An antibody Fv against the sulfur carrier protein ThiS

The starting design is an antibody Fv that sits across several loops and neighboring strands of ThiS, a sulfur carrier protein from Anaerovibrio. All structures and binding effects described here come from computation, not experiment.

Target sequence: MEGCAVIINGVQEAAEGKSVAQVLQEKGIDLSNVAVERNGEIVPKRQYDSVILTAEDRLEIVSFVGGG

Starting design: VH: EVQLVESGGGLVQPGGSLRLSCAASGFTLGRYKMNWVRQAPGKGLEWVGQIGHELLGGTTHYAESVKGRFTISRDDSKNSLYLQMNSLKTEDTAVYYCARLHGPYPNDAYWGQGTTVTVSS VL: DIVMTQTPLSLSVTPGQPASISCKSSQSIKDKHGYTLLNWVLQKPGQSPQRLIYEVSKRDSGVPDRFSGSGSGTDFTLKISRVEAEDVGVYYCMQLLDISTFGQGTKLEIK

Predicted starting complex, target first:
């Protein structure tokens, strides 16, 4: 499979090389009430600035605790 | 290196209790959905239950056959998953696996080696 | 619960011949993003289960390309183009959309 884009909430985006924090900022998302799942793993908020997205990453941004 | 190691299996009488442990290494257990799966002698795989991501509330789900008798818990400080089994029945006799089943990426599913529970009088 | 039904439950194959295993779900197992959450798992004799295929058709690394998965809707198939002695074991389909459920398993033997 030749998938080079990052998939965010089911949509392919040109986000390779951006941190999780950069993606949230660009989307105008308030960090206080979100959870981010990357490739099945919840990313701790303290790591949003340091986790860098790579091609084929699947990111799920959830605005409510317990929402899927 | 990701590893899952189950322990705590043994021989127990019907109506008894047993607690299984699963020590995880190579990943932070609370960042993933985690599962217990069992296999009775000569039978197929049967999902037992799941505990969800810690940050999403760690919600538990159970197969109907064990609901009300089994409890899944997690100790994130010890990076360990537990299965508390109460009111055991002979049909609970099985090898019990802990497993990380969900993943959209190559080689991101992991199974332990299993621990054997025998329920007999 | 989503019921997964496998056929056949047992398969005896001459080495080098193809094998095909069917799995049918009682309802759609497509998630909200359109991914079909169907995996194939192999349990070799005396071993723990191991995933072979995820999301219908994607092979884990190290899984030989003689294994292929296909299907859509509720009908899924695992094919082995040329069965080898090392392929013996029990094959399970499983769904991960809701809680997880397994098919009954298909035992593959060499005759």
């Amino acid at each position: 499979m030749e998938g080079c884009a990052v998939i965010i909430n089911g949509v392919q985006e040109a986000a390779e090389g951006k941190s999780v924090a950069q993606v949230l900022q660009e989307k105008g998302i308030d960090l206080s009430n979100v959870a981010v799942e990357r490739n099945g793993e919840i990313v701790p908020k303290r790591q949003y600035d340091s986790v860098i997205l790579t091609a084929e990453d699947r990111l799920e941004i959830v605005s409510f605790v317990g929402g899927g | 290196e990701v590893q899952l190691v189950e322990s705590g299996g043994g021989l127990v009488q019907p109506g008894g209790s047993l607690r299984l442990s699963c020590a995880a290494s190579g990943f932070t257990l609370g960042r993933y959905k985690m599962n217990w799966v069992r296999q009775a002698p000569g039978k197929g795989l049967e999902w037992v239950g799941q505990i969800g991501h810690e940050l999403l509330g760690g919600t538990t789900h159970y197969a109907e056959s064990v609901k009300g008798r089994f409890t899944i818990s997690r100790d994130d400080s010890k990076n360990s998953l537990y299965l508390q089994m109460n009111s055991l029945k002979t049909e609970d006799t099985a090898v019990y696996y802990c497993a990380r089943l969900h993943g959209p990426y190559p080689n991101d599913a992991y199974w332990g080696q299993g621990t054997t529970v025998t329920v007999s009088s | 619960d989503i019921v997964m039904t496998q056929t056949p439950l047992s398969l005896s194959v001459t080495p080098g011949q193809p094998a095909s295993i069917s799995c049918k779900s009682s309802q759609s197992i497509k998630d909200k993003h359109g991914y079909t959450l169907l995996n194939w798992v192999l349990q070799k004799p005396g071993q723990s289960p191991q995933r072979l295929i995820y999301e219908v058709s994607k092979r884990d690394s190290g899984v030989p390309d003689r294994f292929s998965g296909s299907g859509s809707g509720t009908d899924f198939t695992l094919k082995i183009s040329r069965v080898e002695a090392e392929d013996v074991g029990v094959y399970y389909c499983m769904q991960l959309l809701d809680i997880s459920t397994f098919g009954q398993g298909t035992k593959l033997e060499i005759k």

Binder residues are marked HC (heavy chain) or LC (light chain) and numbered sequentially along each chain. The first two HC binding loops gather around target G40, E41 and I42, while the third reaches target N39 and R58. The LC covers target N9 and G10 and forms salt bridges with target R58 and E60. Each round compares a variant with the template, the best design up to that point.

Round 1 substitutes Y to F at HC position 32, in CDR-H1, where the tyrosine rests against target G40 and E41 and hydrogen bonds to E41. The resulting complex is predicted to be tighter than the starting one, and the variant becomes the template. HC F32 keeps the packing without the hydrogen bond, which suggests that the ring is the useful part and that the hydroxyl does not repay the cost of leaving water.

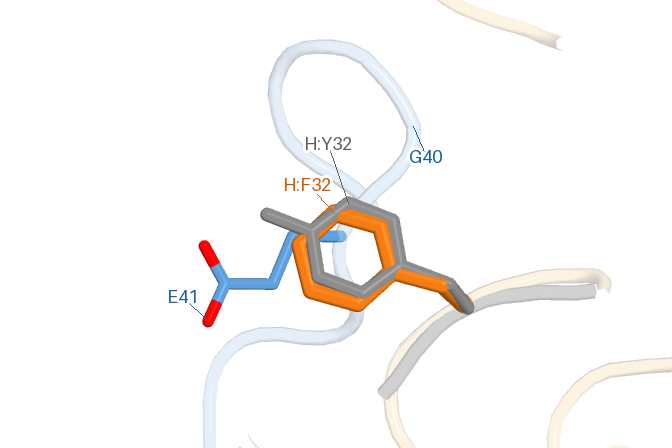
Y to F at HC position 32 beside target G40 and E41, with the old side chain gray, the new one orange and target residues blue. The close-ups each come from a single predicted structure, whose polar contacts are dashed; some don't hold up in repeat predictions, and the text doesn't count them.

Round 2 substitutes L to I at HC position 56, a CDR-H2 residue lying against target I42. Versus the template, the variant is expected to bind far worse, and it is set aside. It has no reliable modelled placement, so contacts cannot explain the loss. Isoleucine branches closer to the backbone than leucine and may fit this loop less well.

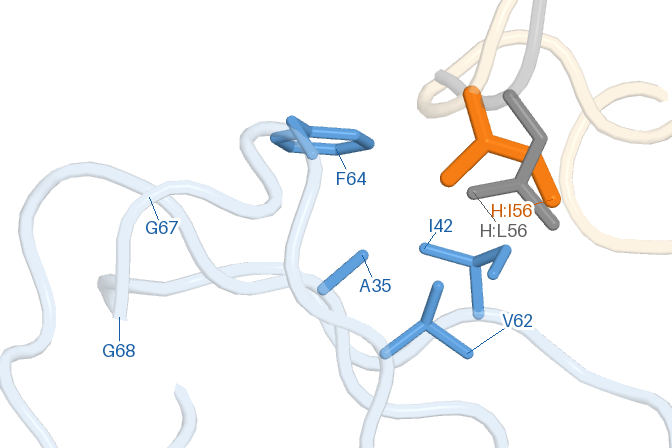
L to I at HC position 56, with target A35, I42, V62 and F64.

Round 3 substitutes R to W at HC position 31, in CDR-H1. The arginine lies along target E41, I42 and P44, with a salt bridge to E41 and a main-chain hydrogen bond to I42, although the like charge of target R46 is near. This variant is computed to bind much less tightly than the template, which stays. No dependable bound arrangement emerges, and the lost charge pair and added bulk are both plausible causes.

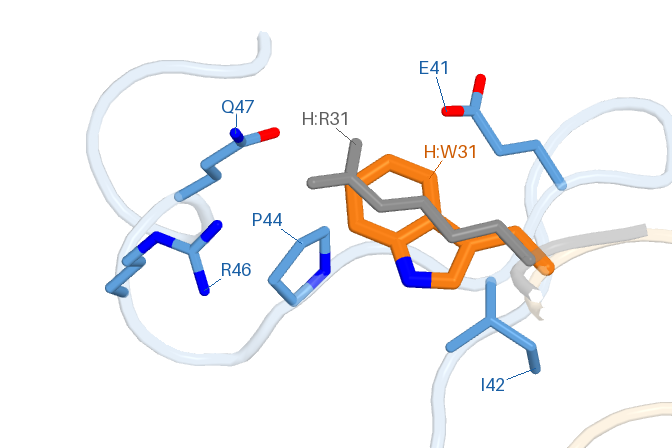
R to W at HC position 31, laid onto the template's pose, with target E41, I42, P44 and R46.

Round 4 substitutes F to T at HC position 32, whose ring covers target G40 and E41. The substitution greatly hurts predicted binding, so phenylalanine remains. The variant's position on the target is uncertain. Glycine leaves the backbone open to a flat ring, and threonine is probably too short to cover that surface.

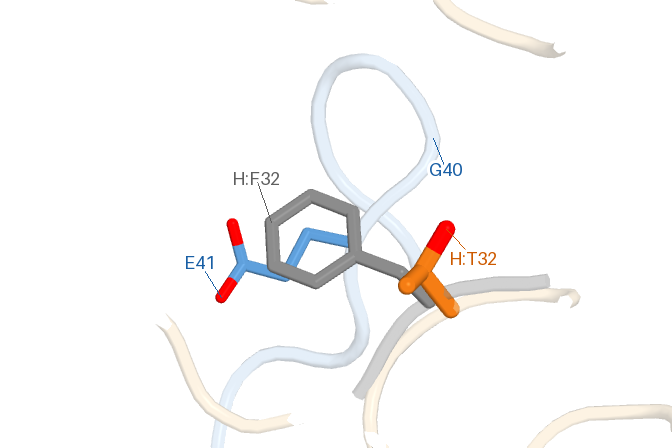
F to T at HC position 32, with target G40 and E41.

Round 5 substitutes P to T at HC position 104, in CDR-H3, where proline touches target N39 and R58. The variant is modelled as binding more strongly than the template and replaces it. HC T104 touches only target R58, but elsewhere HC H102 meets target N39, LC H33 hydrogen bonds to the backbone of target N9, and LC Y35 reaches target I7. Exchanging the rigid proline for threonine may let the neighboring loops settle more favorably.

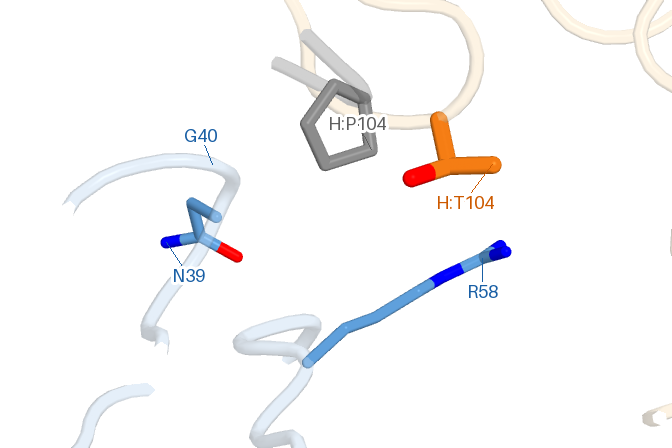
P to T at HC position 104, with target N39, G40 and R58.

Round 6 substitutes Y to W at HC position 105, a CDR-H3 residue that leans on target N39. The complex is expected to be looser than the template's, and tyrosine is retained. HC W105 keeps that contact and adds target D57, so the contacts do not account for the decline.

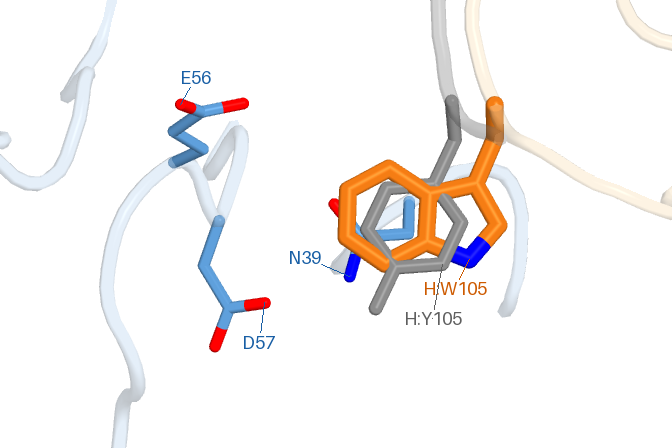
Y to W at HC position 105, with target N39, E56 and D57.

Round 7 substitutes T to D at HC position 104, next to target R58. Against the template, predicted binding is far worse, and threonine stays. The variant cannot be placed with confidence. Although aspartate might seem a natural partner for arginine, LC E55 already pairs with target R58, and another acid may be costly to bury.

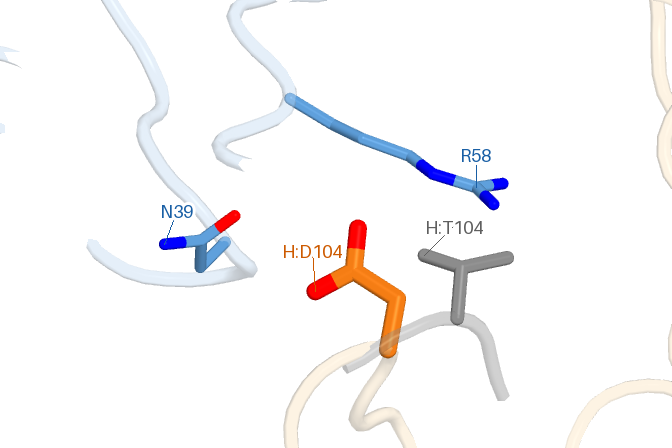
T to D at HC position 104, laid onto the template's pose, with target N39 and R58.

Round 8 combines R to K at HC position 31 with T to S at HC position 104. The arginine pairs with target E41 and contacts target I42 and P44, while the threonine touches target R58. This variant is predicted to bind much less tightly, leaving the template unchanged. No trustworthy pose is available. Lysine keeps the charge and serine the hydroxyl, so side-chain shape may matter, but neither substitution can be blamed individually.

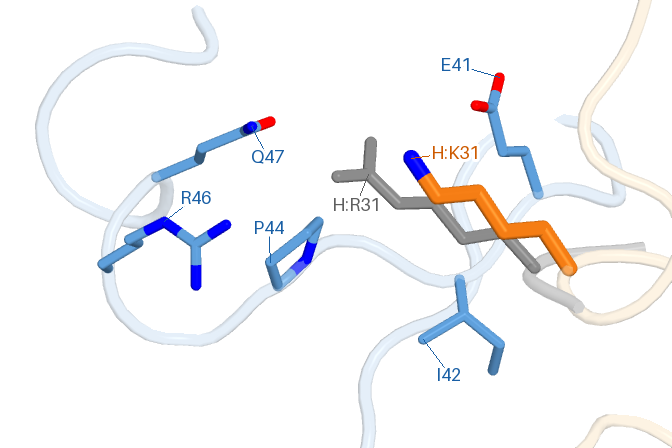
R to K at HC position 31, with target E41, I42, P44 and R46.

Round 9 substitutes H to W at LC position 33, in CDR-L1. The histidine nestles against target N9, G10 and E60, hydrogen bonding to E60 and the N9 backbone. The change severely hurts computed binding and is dropped. LC W33 preserves the packing and the bond to target E60 but loses the backbone bond. The salt bridge from LC K32 to target E60 also disappears, as does the contact of HC H102 with target N39, suggesting that the larger ring displaces its neighbors.

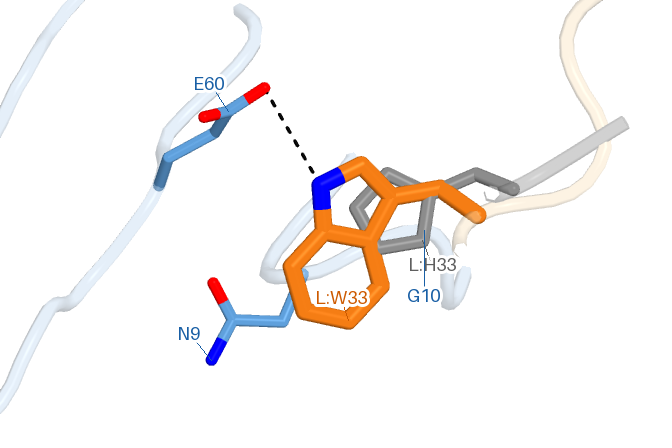
H to W at LC position 33, with target N9, G10 and E60.

Round 10 substitutes Y to W at LC position 35, where the CDR-L1 tyrosine lies on target I7 and R58. The variant is expected to bind more strongly and becomes the template. LC W35 has the same partners, although HC H102 leaves target N39 and LC H33 loses its bond to the target N9 backbone. The broader indole probably covers the isoleucine and the arginine more fully.

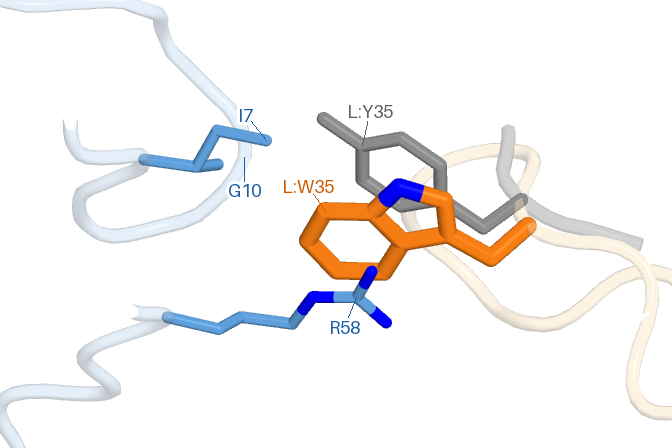
Y to W at LC position 35, with target I7, G10 and R58.

Round 11 substitutes W to E at LC position 35, replacing the ring over target I7 and R58. The modelled complex is far looser than the template's, so tryptophan is kept. LC E35 forms a salt bridge with target R58, and LC H33 regains its bond to the target N9 backbone, but the ring's packing is gone. Those polar gains apparently cannot replace an aromatic surface.

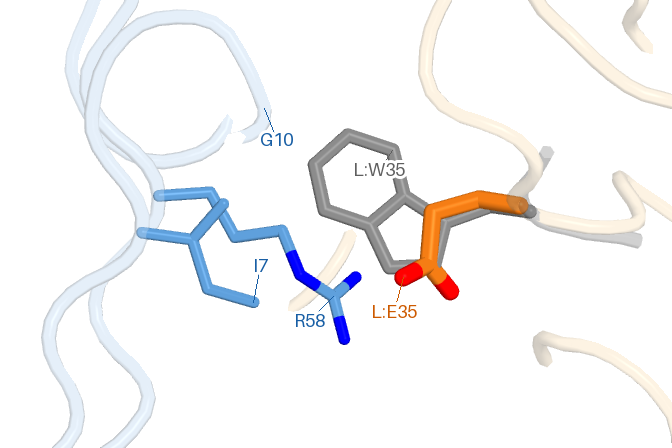
W to E at LC position 35, with target I7, G10 and R58.

Round 12 combines F to W at HC position 32 with L to I at HC position 56. The phenylalanine covers target G40 and E41, and the leucine now touches target I42 and F64. Versus the template, the pair is predicted to bind worse, and neither is carried forward. HC W32 adds target N39, while HC I56 only grazes target A35 and F64, and HC L55 loses target F64. Poorer nonpolar packing would agree with round 2, although the effect of the tryptophan is not isolated.

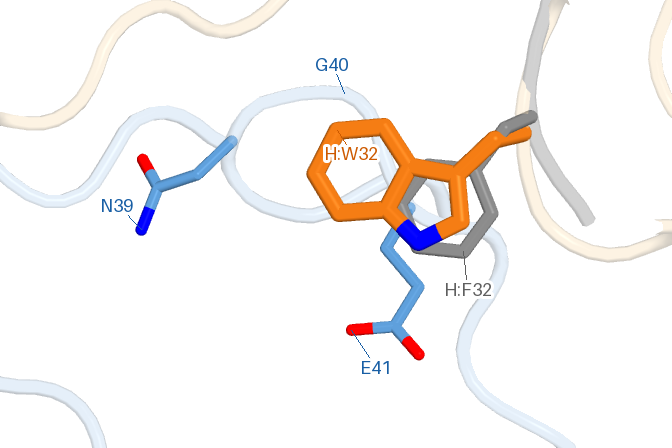
F to W at HC position 32, with target N39, G40 and E41.

Round 13 combines H to Y at HC position 53 with L to V at HC position 55, both in CDR-H2. The histidine hydrogen bonds to target E37 and the G40 backbone and touches I42, and the leucine contacts target A35, I42 and F64. This variant is computed to bind more tightly, and both substitutions enter the template. HC Y53 keeps the hydrogen bonds and extends its packing to target E37 and G40. HC V55 holds target A35 and I42 without F64, and HC L56 leaves target I42. The larger ring may fill the site better beside a smaller neighbor, but the credit belongs to the pair.

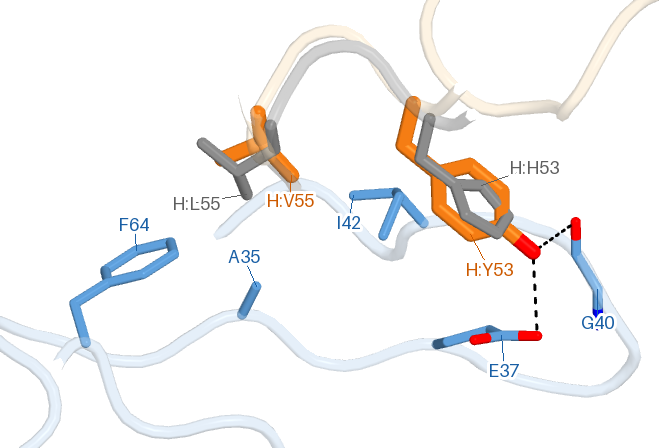
H to Y at HC position 53 and L to V at HC position 55, with target A35, E37, G40, I42 and F64.

Round 14 substitutes H to Q at LC position 33, which touches target N9, G10 and E60 and hydrogen bonds to E60. The substitution sharply reduces predicted binding, and histidine remains. LC Q33 stays against target N9 and G10 and bonds to the G10 backbone, but no longer engages E60. As in round 9, weakened interactions around target E60 are a plausible cause.

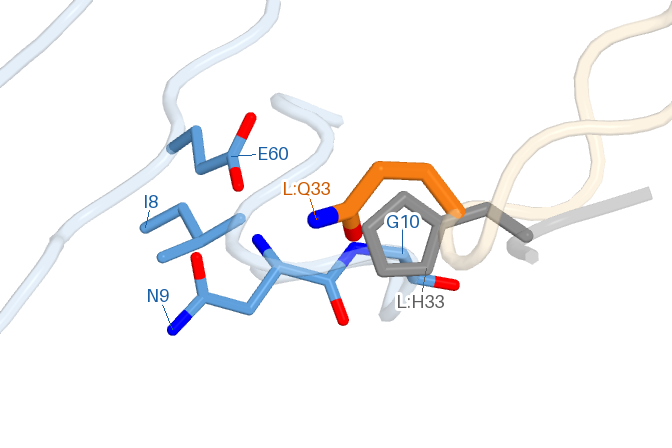
H to Q at LC position 33, with target I8, N9, G10 and E60.

Round 15 substitutes Y to R at HC position 53, where tyrosine lies against target E37, G40 and I42 and bonds to E37 and the G40 backbone. The variant is expected to bind far less strongly than the template and is not kept. Its bound arrangement is unresolved. Arginine could in principle pair with target E37, but a flexible, charged chain probably cannot reproduce the fit of a ring.

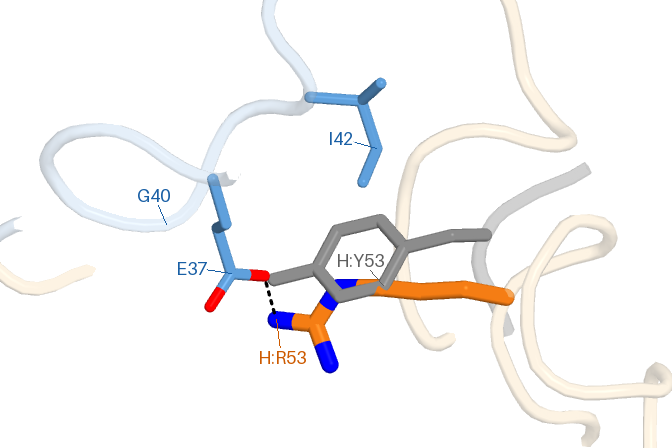
Y to R at HC position 53, with target E37, G40 and I42.

The best design of the series is the round 13 variant, carrying HC F32, Y53, V55 and T104 together with LC W35. Its predicted binding is far better than that of the starting design, and its interface is modelled with confidence.

Final design: VH: EVQLVESGGGLVQPGGSLRLSCAASGFTLGRFKMNWVRQAPGKGLEWVGQIGYEVLGGTTHYAESVKGRFTISRDDSKNSLYLQMNSLKTEDTAVYYCARLHGTYPNDAYWGQGTTVTVSS VL: DIVMTQTPLSLSVTPGQPASISCKSSQSIKDKHGWTLLNWVLQKPGQSPQRLIYEVSKRDSGVPDRFSGSGSGTDFTLKISRVEAEDVGVYYCMQLLDISTFGQGTKLEIK

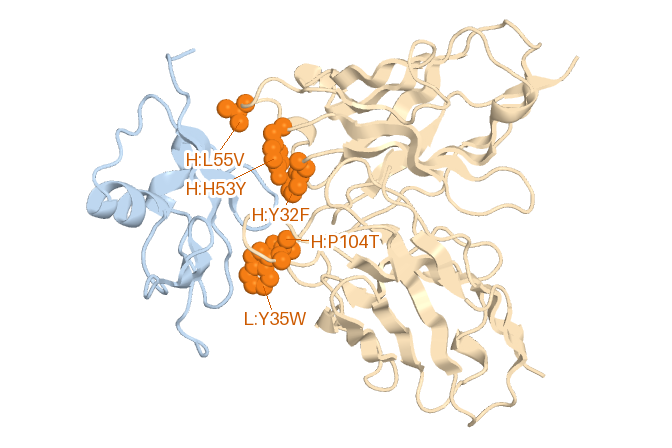
The whole final complex, with the target pale blue, the binder pale orange and the side chains that differ from the start as orange spheres.

The predictions favor a binder that lays rings over the target's backbone and nonpolar side chains while supplying partners for its glutamates. In the HC, that means R31 paired with target E41, F32 over target G40 and E41, and Y53 bonded to target E37, accompanied by V55 on target A35 and I42. Leucine is preferred at HC position 56, against target F64, and tyrosine at HC position 105, against target N39. Threonine is favored over proline or aspartate at HC position 104, perhaps indirectly, since it is not among the final contacts. In the LC, W35 covers target I7 and R58, H33 and K32 engage target E60, and E55 pairs with target R58.

The predictions disfavor introducing a charge merely because an opposite one is near, as at HC positions 53 and 104 and LC position 35. They also disfavor tryptophan at HC positions 31 and 105 and LC position 33, a small residue in place of the ring at HC position 32, and even such mild exchanges as isoleucine for HC L56 or glutamine for LC H33.